The starting design is a 76-residue minibinder that lays two helices against its target, the major tail protein.

Target sequence: MSKSTVVIADRLLCDDRDIGDYVKLTLPELKWKTDTMTGAGIGGDIDVPLYGLAEAMSCQIDLRSVSAENAALVMTPGAHKIEARFNRNAMKSDGSVIKAGTKVFMTGFSAGLSAGSVQRGSAMEGNASLSVYRYRWVEDGQELFLVDQVNQKVKVKGRDYSDALQV

Starting design: SNLEGLTPDEKRQRYIRFLRILLRFLLKLRARFERFIRIFKEKGVDRESLEEPQRVRRIVTGRIRRVRAKIAELMQ

The two are predicted to dock like this:
Amino acid sequence: MSKSTVVIADRLLCDDRDIGDYVKLTLPELKWKTDTMTGAGIGGDIDVPLYGLAEAMSCQIDLRSVSAENAALVMTPGAHKIEARFNRNAMKSDGSVIKAGTKVFMTGFSAGLSAGSVQRGSAMEGNASLSVYRYRWVEDGQELFLVDQVNQKVKVKGRDYSDALQV
Amino acid sequence: SNLEGLTPDEKRQRYIRFLRILLRFLLKLRARFERFIRIFKEKGVDRESLEEPQRVRRIVTGRIRRVRAKIAELMQ
């Protein structure tokens, strides 16, 4: 288990409006499409990643309850900009505590809403999902990575890894 | 391994294969957004909600055209 307690001040916005009553955000998995190379001297097949050609990305927002407001916000047809903000306390090696700010930005289309179940004495536990095509991670004001499927752009710590995609 | 010793033709063929994979990706991406546009129009969605998928379709279509042209150039 973690050696320090991290207080996370979570905010989750859709199109610049606070979604509110959410429980968990599941972030996209980044997987690059591969090209299988076979040849003498390689010793078999090797999957070579094609940077910038990510497999389909998605995110999921687990809701404590589904309300007309949060459902309408996420289910409105069109693209949505999701911004997740995390504030955490971290312990440095000298014992001091710093606050680290993380922002995650995703652009995607609403892919579905599960309203959960309605049972006496139980939480509703719905979720909303989006099909993501732009994914950006910012740590303390510095972009850690950007994956933009539309513009064929992949950047990691300022370095562009998608030059081969620009035809 | 003889990867670094590839002939010019072998390098060209590898690049063509890469471009075909990229083309398939772009075609699937455009098809997804074209489906969104059709569904949104059938549901009577307002013009503002159509702006992003229409913009994406235009950008991706331009990229498809360039990739196809590059493949044709390399195959002559």

The binder's first helix runs from target Asp35 and Leu50 to a patch around target Phe109. The second returns past target Tyr133 and Val150 to the end of the target chain, Val167. All structures and binding changes here are computational predictions, not experimental observations. Each round mutates the baseline, meaning the best design so far, and is judged against it.

In round one, the predicted effect of p.Arg63Trp on binding is neutral. On the binder's second helix, Arg63 hydrogen-bonds to target Gln166 and the backbone of target Val150 and Asn151. Tryptophan gives up those bonds but still lies against target Asn151 and Gln152 and also reaches Val167. The added packing may offset the lost polar contacts. The baseline keeps arginine.

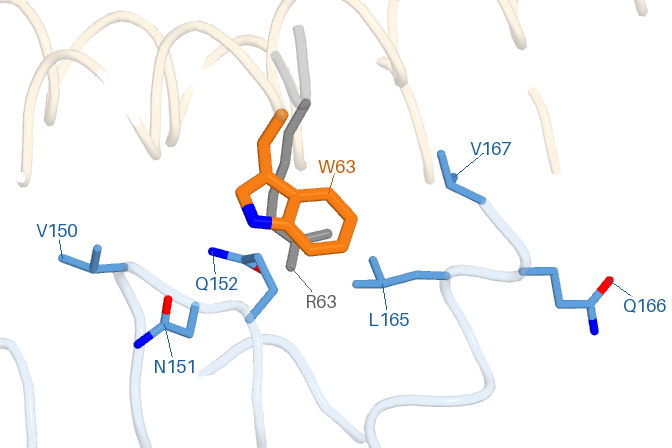
The p.Arg63Trp site, with the old side chain in gray, the new in orange, and target residues including Val150, Asn151, Gln152 and Val167 in blue. Here and below, any dashes link polar atoms that lie close in one sampled model; some don't hold up in repeat predictions, and the text doesn't count them.

In round two, p.Asp9Glu produces equivalent modelled binding. Neither acid makes a lasting target contact from this spot early in the first helix. A hydrogen bond appears between binder Arg17 and the backbone of target Thr36, but the baseline stands.

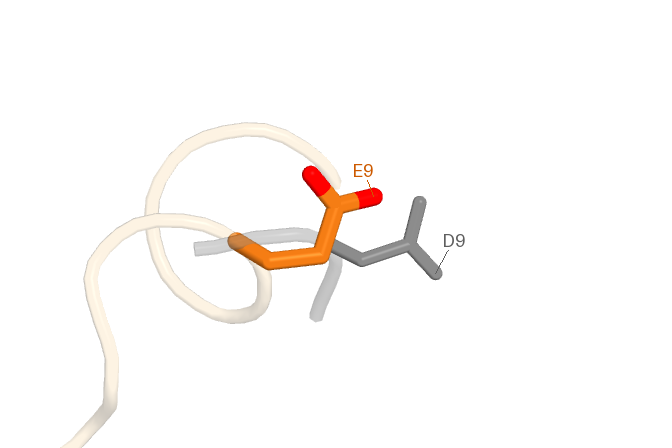
The p.Asp9Glu site, with no target residue near enough to draw.

Round three pairs p.Arg32Trp with p.Arg63Gln, and predicted affinity is reduced. In the baseline, binder Arg32 grazes target Ser131 from the first helix, while binder Arg63 supplies hydrogen bonds. The variant cannot be placed reliably on the target, and neither mutation can be blamed alone. Both are dropped.

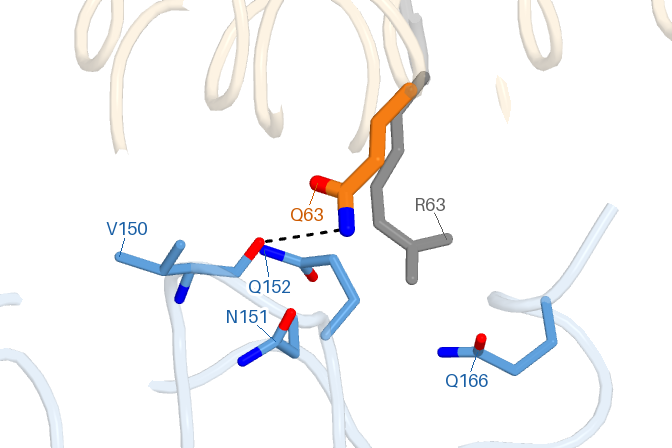
The p.Arg63Gln site with target Val150, Asn151, Gln152 and Gln166.

The outcome of p.Ile21Thr in round four is a computed loss of binding. Binder Ile21, in the first helix, rests against target Asp35 and Leu50. Threonine is smaller and more polar and probably covers that surface less well, although there is no dependable complex to inspect. Isoleucine stays.

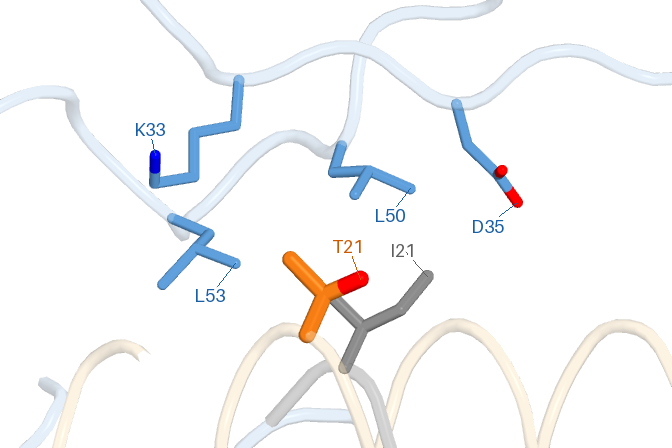
The p.Ile21Thr site with target Lys33, Asp35, Leu50 and Leu53.

Status of p.Leu3Phe in round five: predicted affinity retained. This loop position near the binder's start has no persistent target contact with either side chain. Binder Phe18 loses touch with target Leu50 at no evident cost, and the mutation is not adopted.

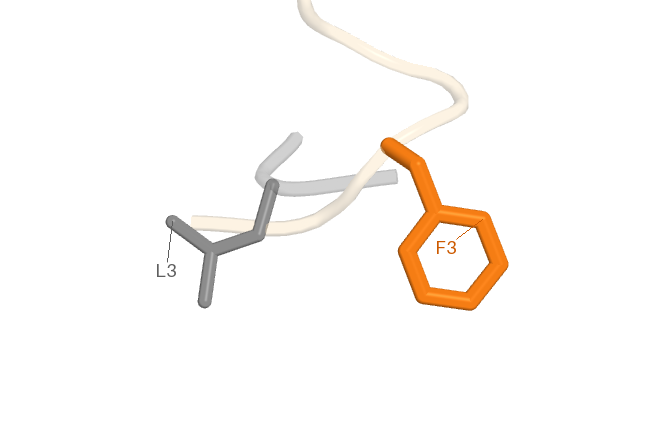
The p.Leu3Phe site, with the old binder overlaid on the new pose and no target residue within drawing range.

In round six, the effect of p.Phe36Lys is a reduction in predicted binding. Binder Phe36, on the first helix, meets the ring of target Phe109. Lysine replaces an aromatic face with a flexible, charged chain, probably a poor partner for that nonpolar surface. The variant's placement is uncertain, and it is discarded.

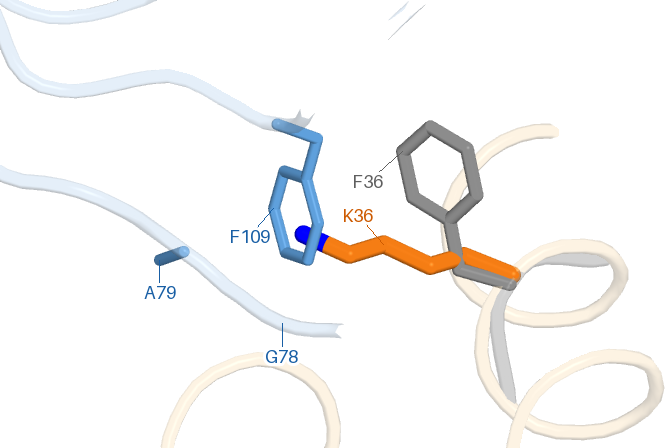
The p.Phe36Lys variant overlaid on the earlier pose, with target Gly78, Ala79 and Phe109.

In round seven, p.Arg32Lys is predicted to produce binding equivalent to the baseline's. Lysine brushes target Ser131 as arginine does, and it preserves a long, positively charged side chain. Binder Arg63 loses its hydrogen bond to the backbone of target Asn151, apparently harmlessly. The starting design remains the baseline.

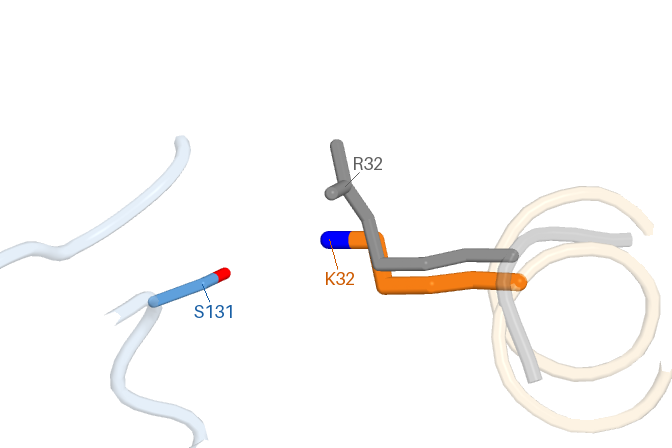
The p.Arg32Lys site beside target Ser131.

Computed affinity after p.Arg17Tyr and p.Leu22Met, combined in round eight: reduced. On the binder's first helix, Arg17 forms a salt bridge with target Asp35, and binder Leu22 touches target Leu165. Tyrosine cannot supply the charge, and methionine reshapes a hydrophobic contact. Either could be responsible, and no trustworthy arrangement emerges to distinguish them. Neither is kept.

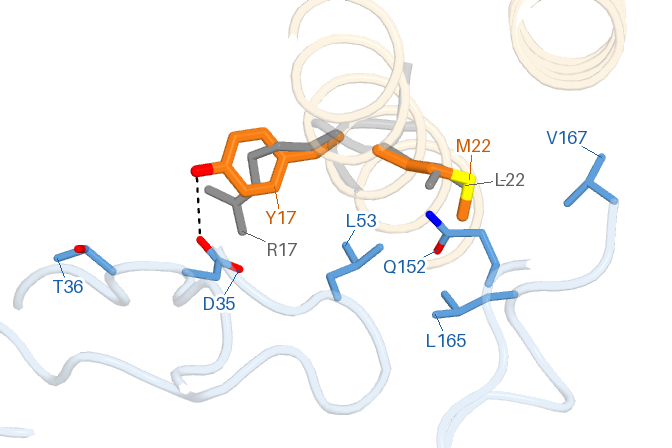
The p.Leu22Met and p.Arg17Tyr sites with target residues including Asp35, Thr36 and Leu165.

In round nine, the outcome of p.Phe18Tyr with p.Pro53Ala is a predicted gain in binding. On the first helix, binder Phe18 contacts target Leu50, Ala164 and Leu165, whereas tyrosine here keeps only Leu50. On the second, alanine touches target Phe109 as proline does. Binder Tyr15 now meets target Ala164 and hydrogen-bonds to its backbone, and binder Ser49 reaches target Gly78, while some contacts with target Pro77 and Asn151 disappear.

These exchanges do not clearly explain the gain. Alanine generally suits a helix better than proline, but neither mutation is tested alone. Both enter the baseline.

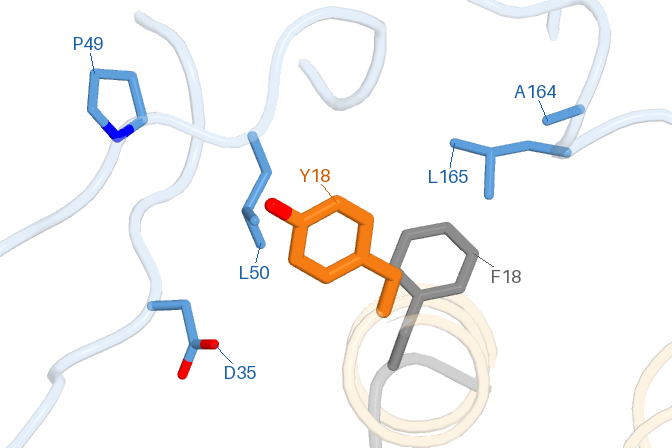
The p.Phe18Tyr site with target residues including Leu50, Ala164 and Leu165.

Status of p.Val56Asn in round ten: modelled affinity improved over the baseline. Binder Val56, in the second helix, lies against target Tyr133 and Val150. Asparagine keeps both contacts and adds a hydrogen bond to that tyrosine, suggesting that a polar group pays off here because it finds a partner. Binder Leu29, Phe33 and Phe36 also gain contacts with target Gln149, Val150 and Ala111, respectively. The mutation is carried forward.

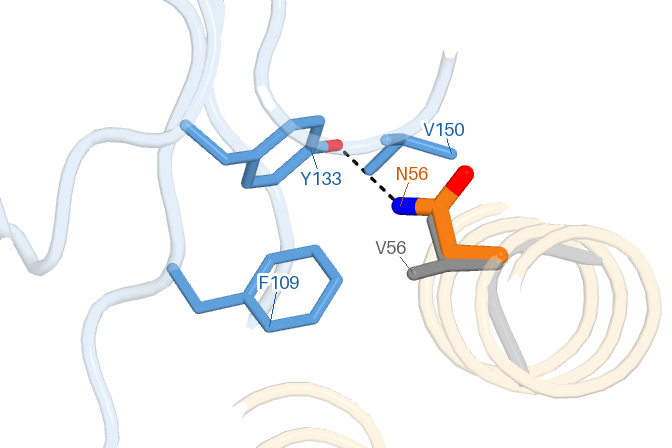
The p.Val56Asn site with target Phe109, Tyr133 and Val150.

In round eleven, the computed effect of p.Phe36Met is a reduction in binding. Binder Phe36 by now touches target Phe109, Ala111 and Ser131, and methionine retains only the first. Since methionine is also nonpolar, hydrophobicity alone seems insufficient, and the breadth of a ring may matter. The baseline is unchanged.

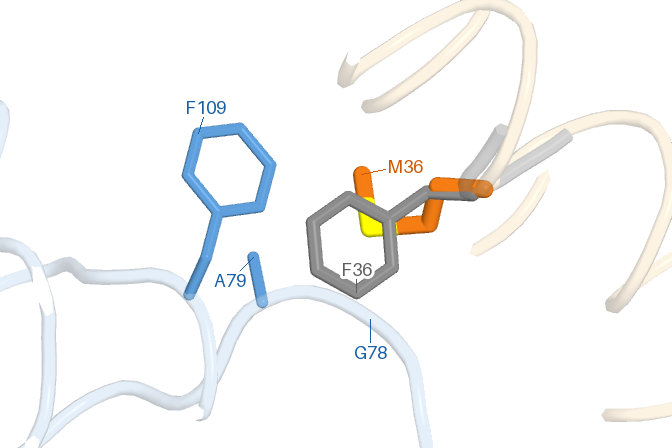
The p.Phe36Met site, with the old binder overlaid on the new pose, near target Gly78, Ala79 and Phe109.

In round twelve, p.Ile39Lys and p.Phe40Leu together produce looser predicted binding. Late in the first helix, binder Ile39 covers target Ala111, and binder Phe40 covers target Gly78 and Phe109. Neither replacement holds a steady contact, and the binder shifts, pulling its Phe36 away from target Ala111 and Ser131. Lost nonpolar coverage is a plausible cause, though each mutation's share is unknown. Both are rejected.

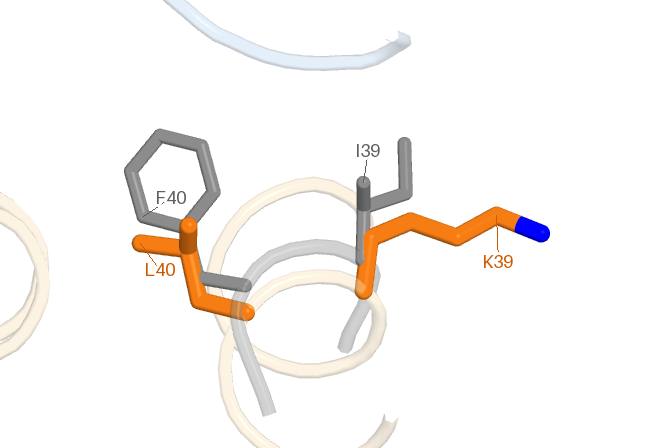
The p.Phe40Leu and p.Ile39Lys sites, with the old binder overlaid on the new pose and no target residue close enough to show.

Predicted affinity after p.Glu52His in round thirteen: sharply reduced. Binder Glu52, on the second helix, sits against target Ala79 and Phe109 and hydrogen-bonds to target Tyr133. Histidine differs in shape and charge and may be unable to reproduce that bond, but its own contacts cannot be reliably modelled. Glutamate stays.

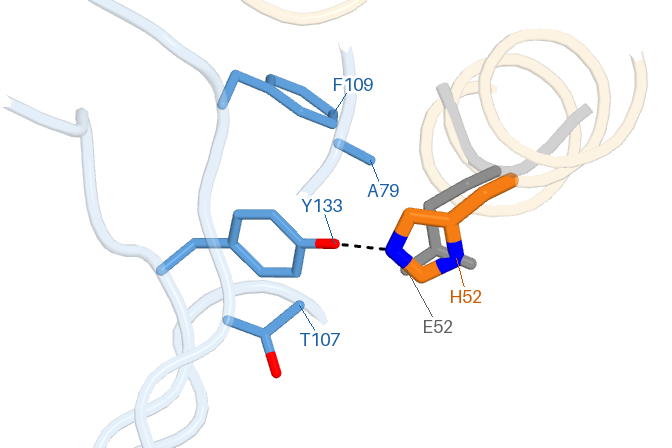
The p.Glu52His site with target Ala79, Thr107, Phe109 and Tyr133.

The outcome of p.Arg63Gly in round fourteen is a large predicted loss of binding. In this baseline, binder Arg63 hydrogen-bonds to target Gln152 and the backbone of target Val150. The glycine variant finds no convincing placement and is dropped. Because tryptophan is tolerated in the starting design, lost bulk or a less stable helix is a likelier explanation than lost charge.

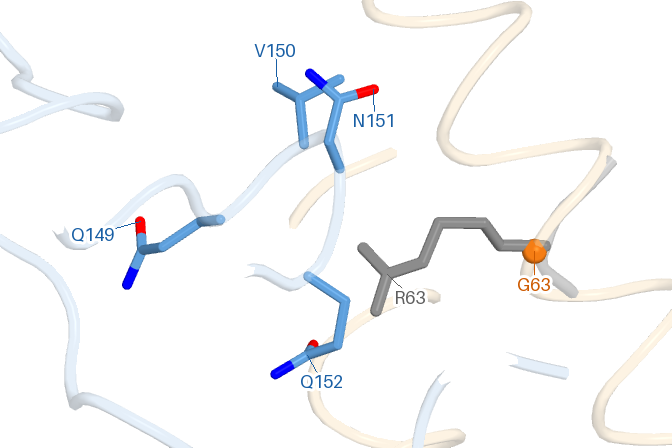
The p.Arg63Gly variant overlaid on the earlier pose, with target Gln149, Val150, Asn151 and Gln152.

Status of p.Arg17Asn in round fifteen: computed affinity greatly diminished. Short, neutral asparagine loses the salt bridge to target Asp35 and makes no stable contact in its place. The binder shifts, and even its distant Phe36 loses target Ala111 and Ser131. The charge pair probably helps position the whole helix, which also fits round eight. Arginine stays.

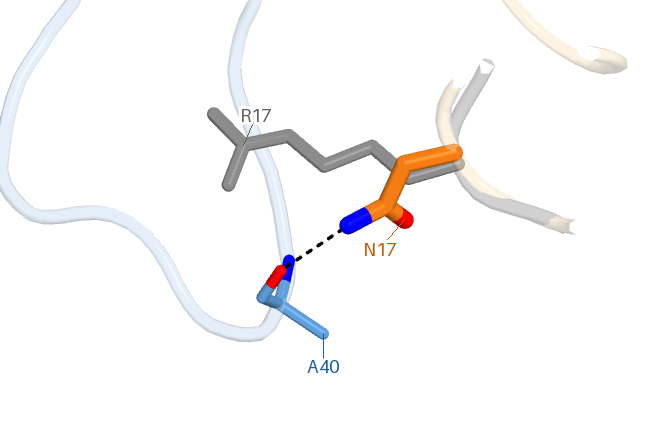
The p.Arg17Asn site, with the old binder overlaid on the new pose, near target Ala40.

In round sixteen, p.Arg32Leu produces much looser modelled binding. Binder Arg32 hydrogen-bonds to target Ser131 in this baseline, which a leucine side chain cannot do, and the variant has no well-defined bound position. With lysine tolerated and tryptophan part of a losing pair, the site appears to prefer a long, positively charged residue. The baseline holds.

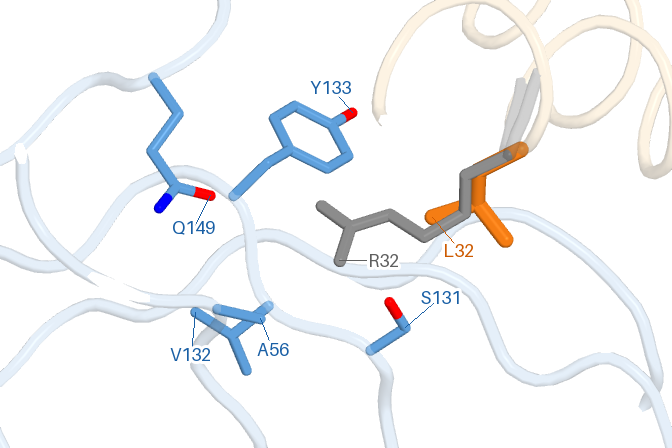
The p.Arg32Leu variant overlaid on the earlier pose, with target residues including Ala56, Ser131 and Tyr133.

In round seventeen, the effect of p.Phe36Trp is a large improvement in predicted binding. Tryptophan keeps the contacts with target Phe109, Ala111 and Ser131 and extends to Ser110. Binder Lys43 also settles against target Pro77 and Ala111, and binder Arg17 gains a hydrogen bond to the backbone of target Thr36. Taken with the lysine and methionine results, this suggests that the patch rewards a broad aromatic surface. The mutation is kept.

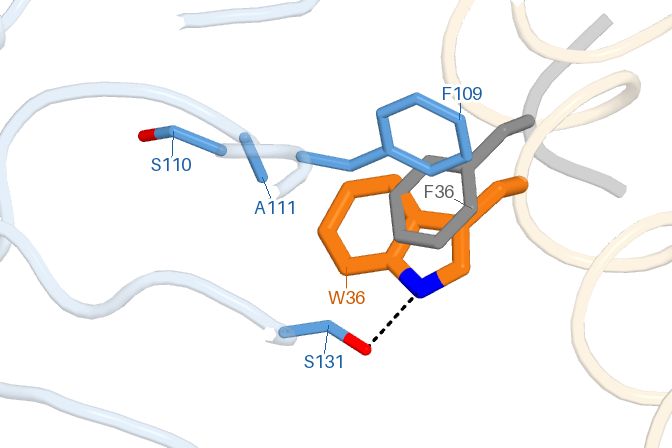
The p.Phe36Trp site with target Phe109, Ser110, Ala111 and Ser131.

The best design overall carries p.Phe18Tyr, p.Phe36Trp, p.Pro53Ala and p.Val56Asn. It is predicted to bind far better than the starting design, with a confidently modelled interface.

Final design: SNLEGLTPDEKRQRYIRYLRILLRFLLKLRARFERWIRIFKEKGVDRESLEEAQRNRRIVTGRIRRVRAKIAELMQ

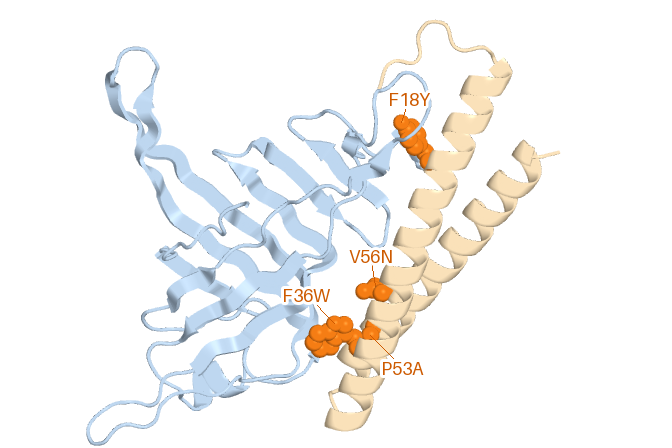
The final complex, with the target in pale blue, the binder in pale orange, and side chains that differ from the start as orange spheres.

Against this target, the predictions favor a binder that covers the patch around target Phe109 with large nonpolar side chains: tryptophan at binder position 36, with Ile39 and Phe40 retained beside it. They favor hydrogen-bond partners for target Tyr133, supplied by binder Glu52 and Asn56. Along the first helix, they prefer binder Arg17 opposite target Asp35, hydrophobic binder Ile21 against target Leu50, and arginine or lysine at binder position 32. Binder position 63 appears to need bulk, from arginine or tryptophan, while binder Tyr18 and Ala53 are supported only as a pair.

On the binder, the predictions argue against removing the ring at 36, the positive charge at 17 or 32, or the glutamate at 52, and against a small polar residue at 21 or glycine at 63. The mutations tried away from the interface, at 3 and 9, bring no predicted benefit.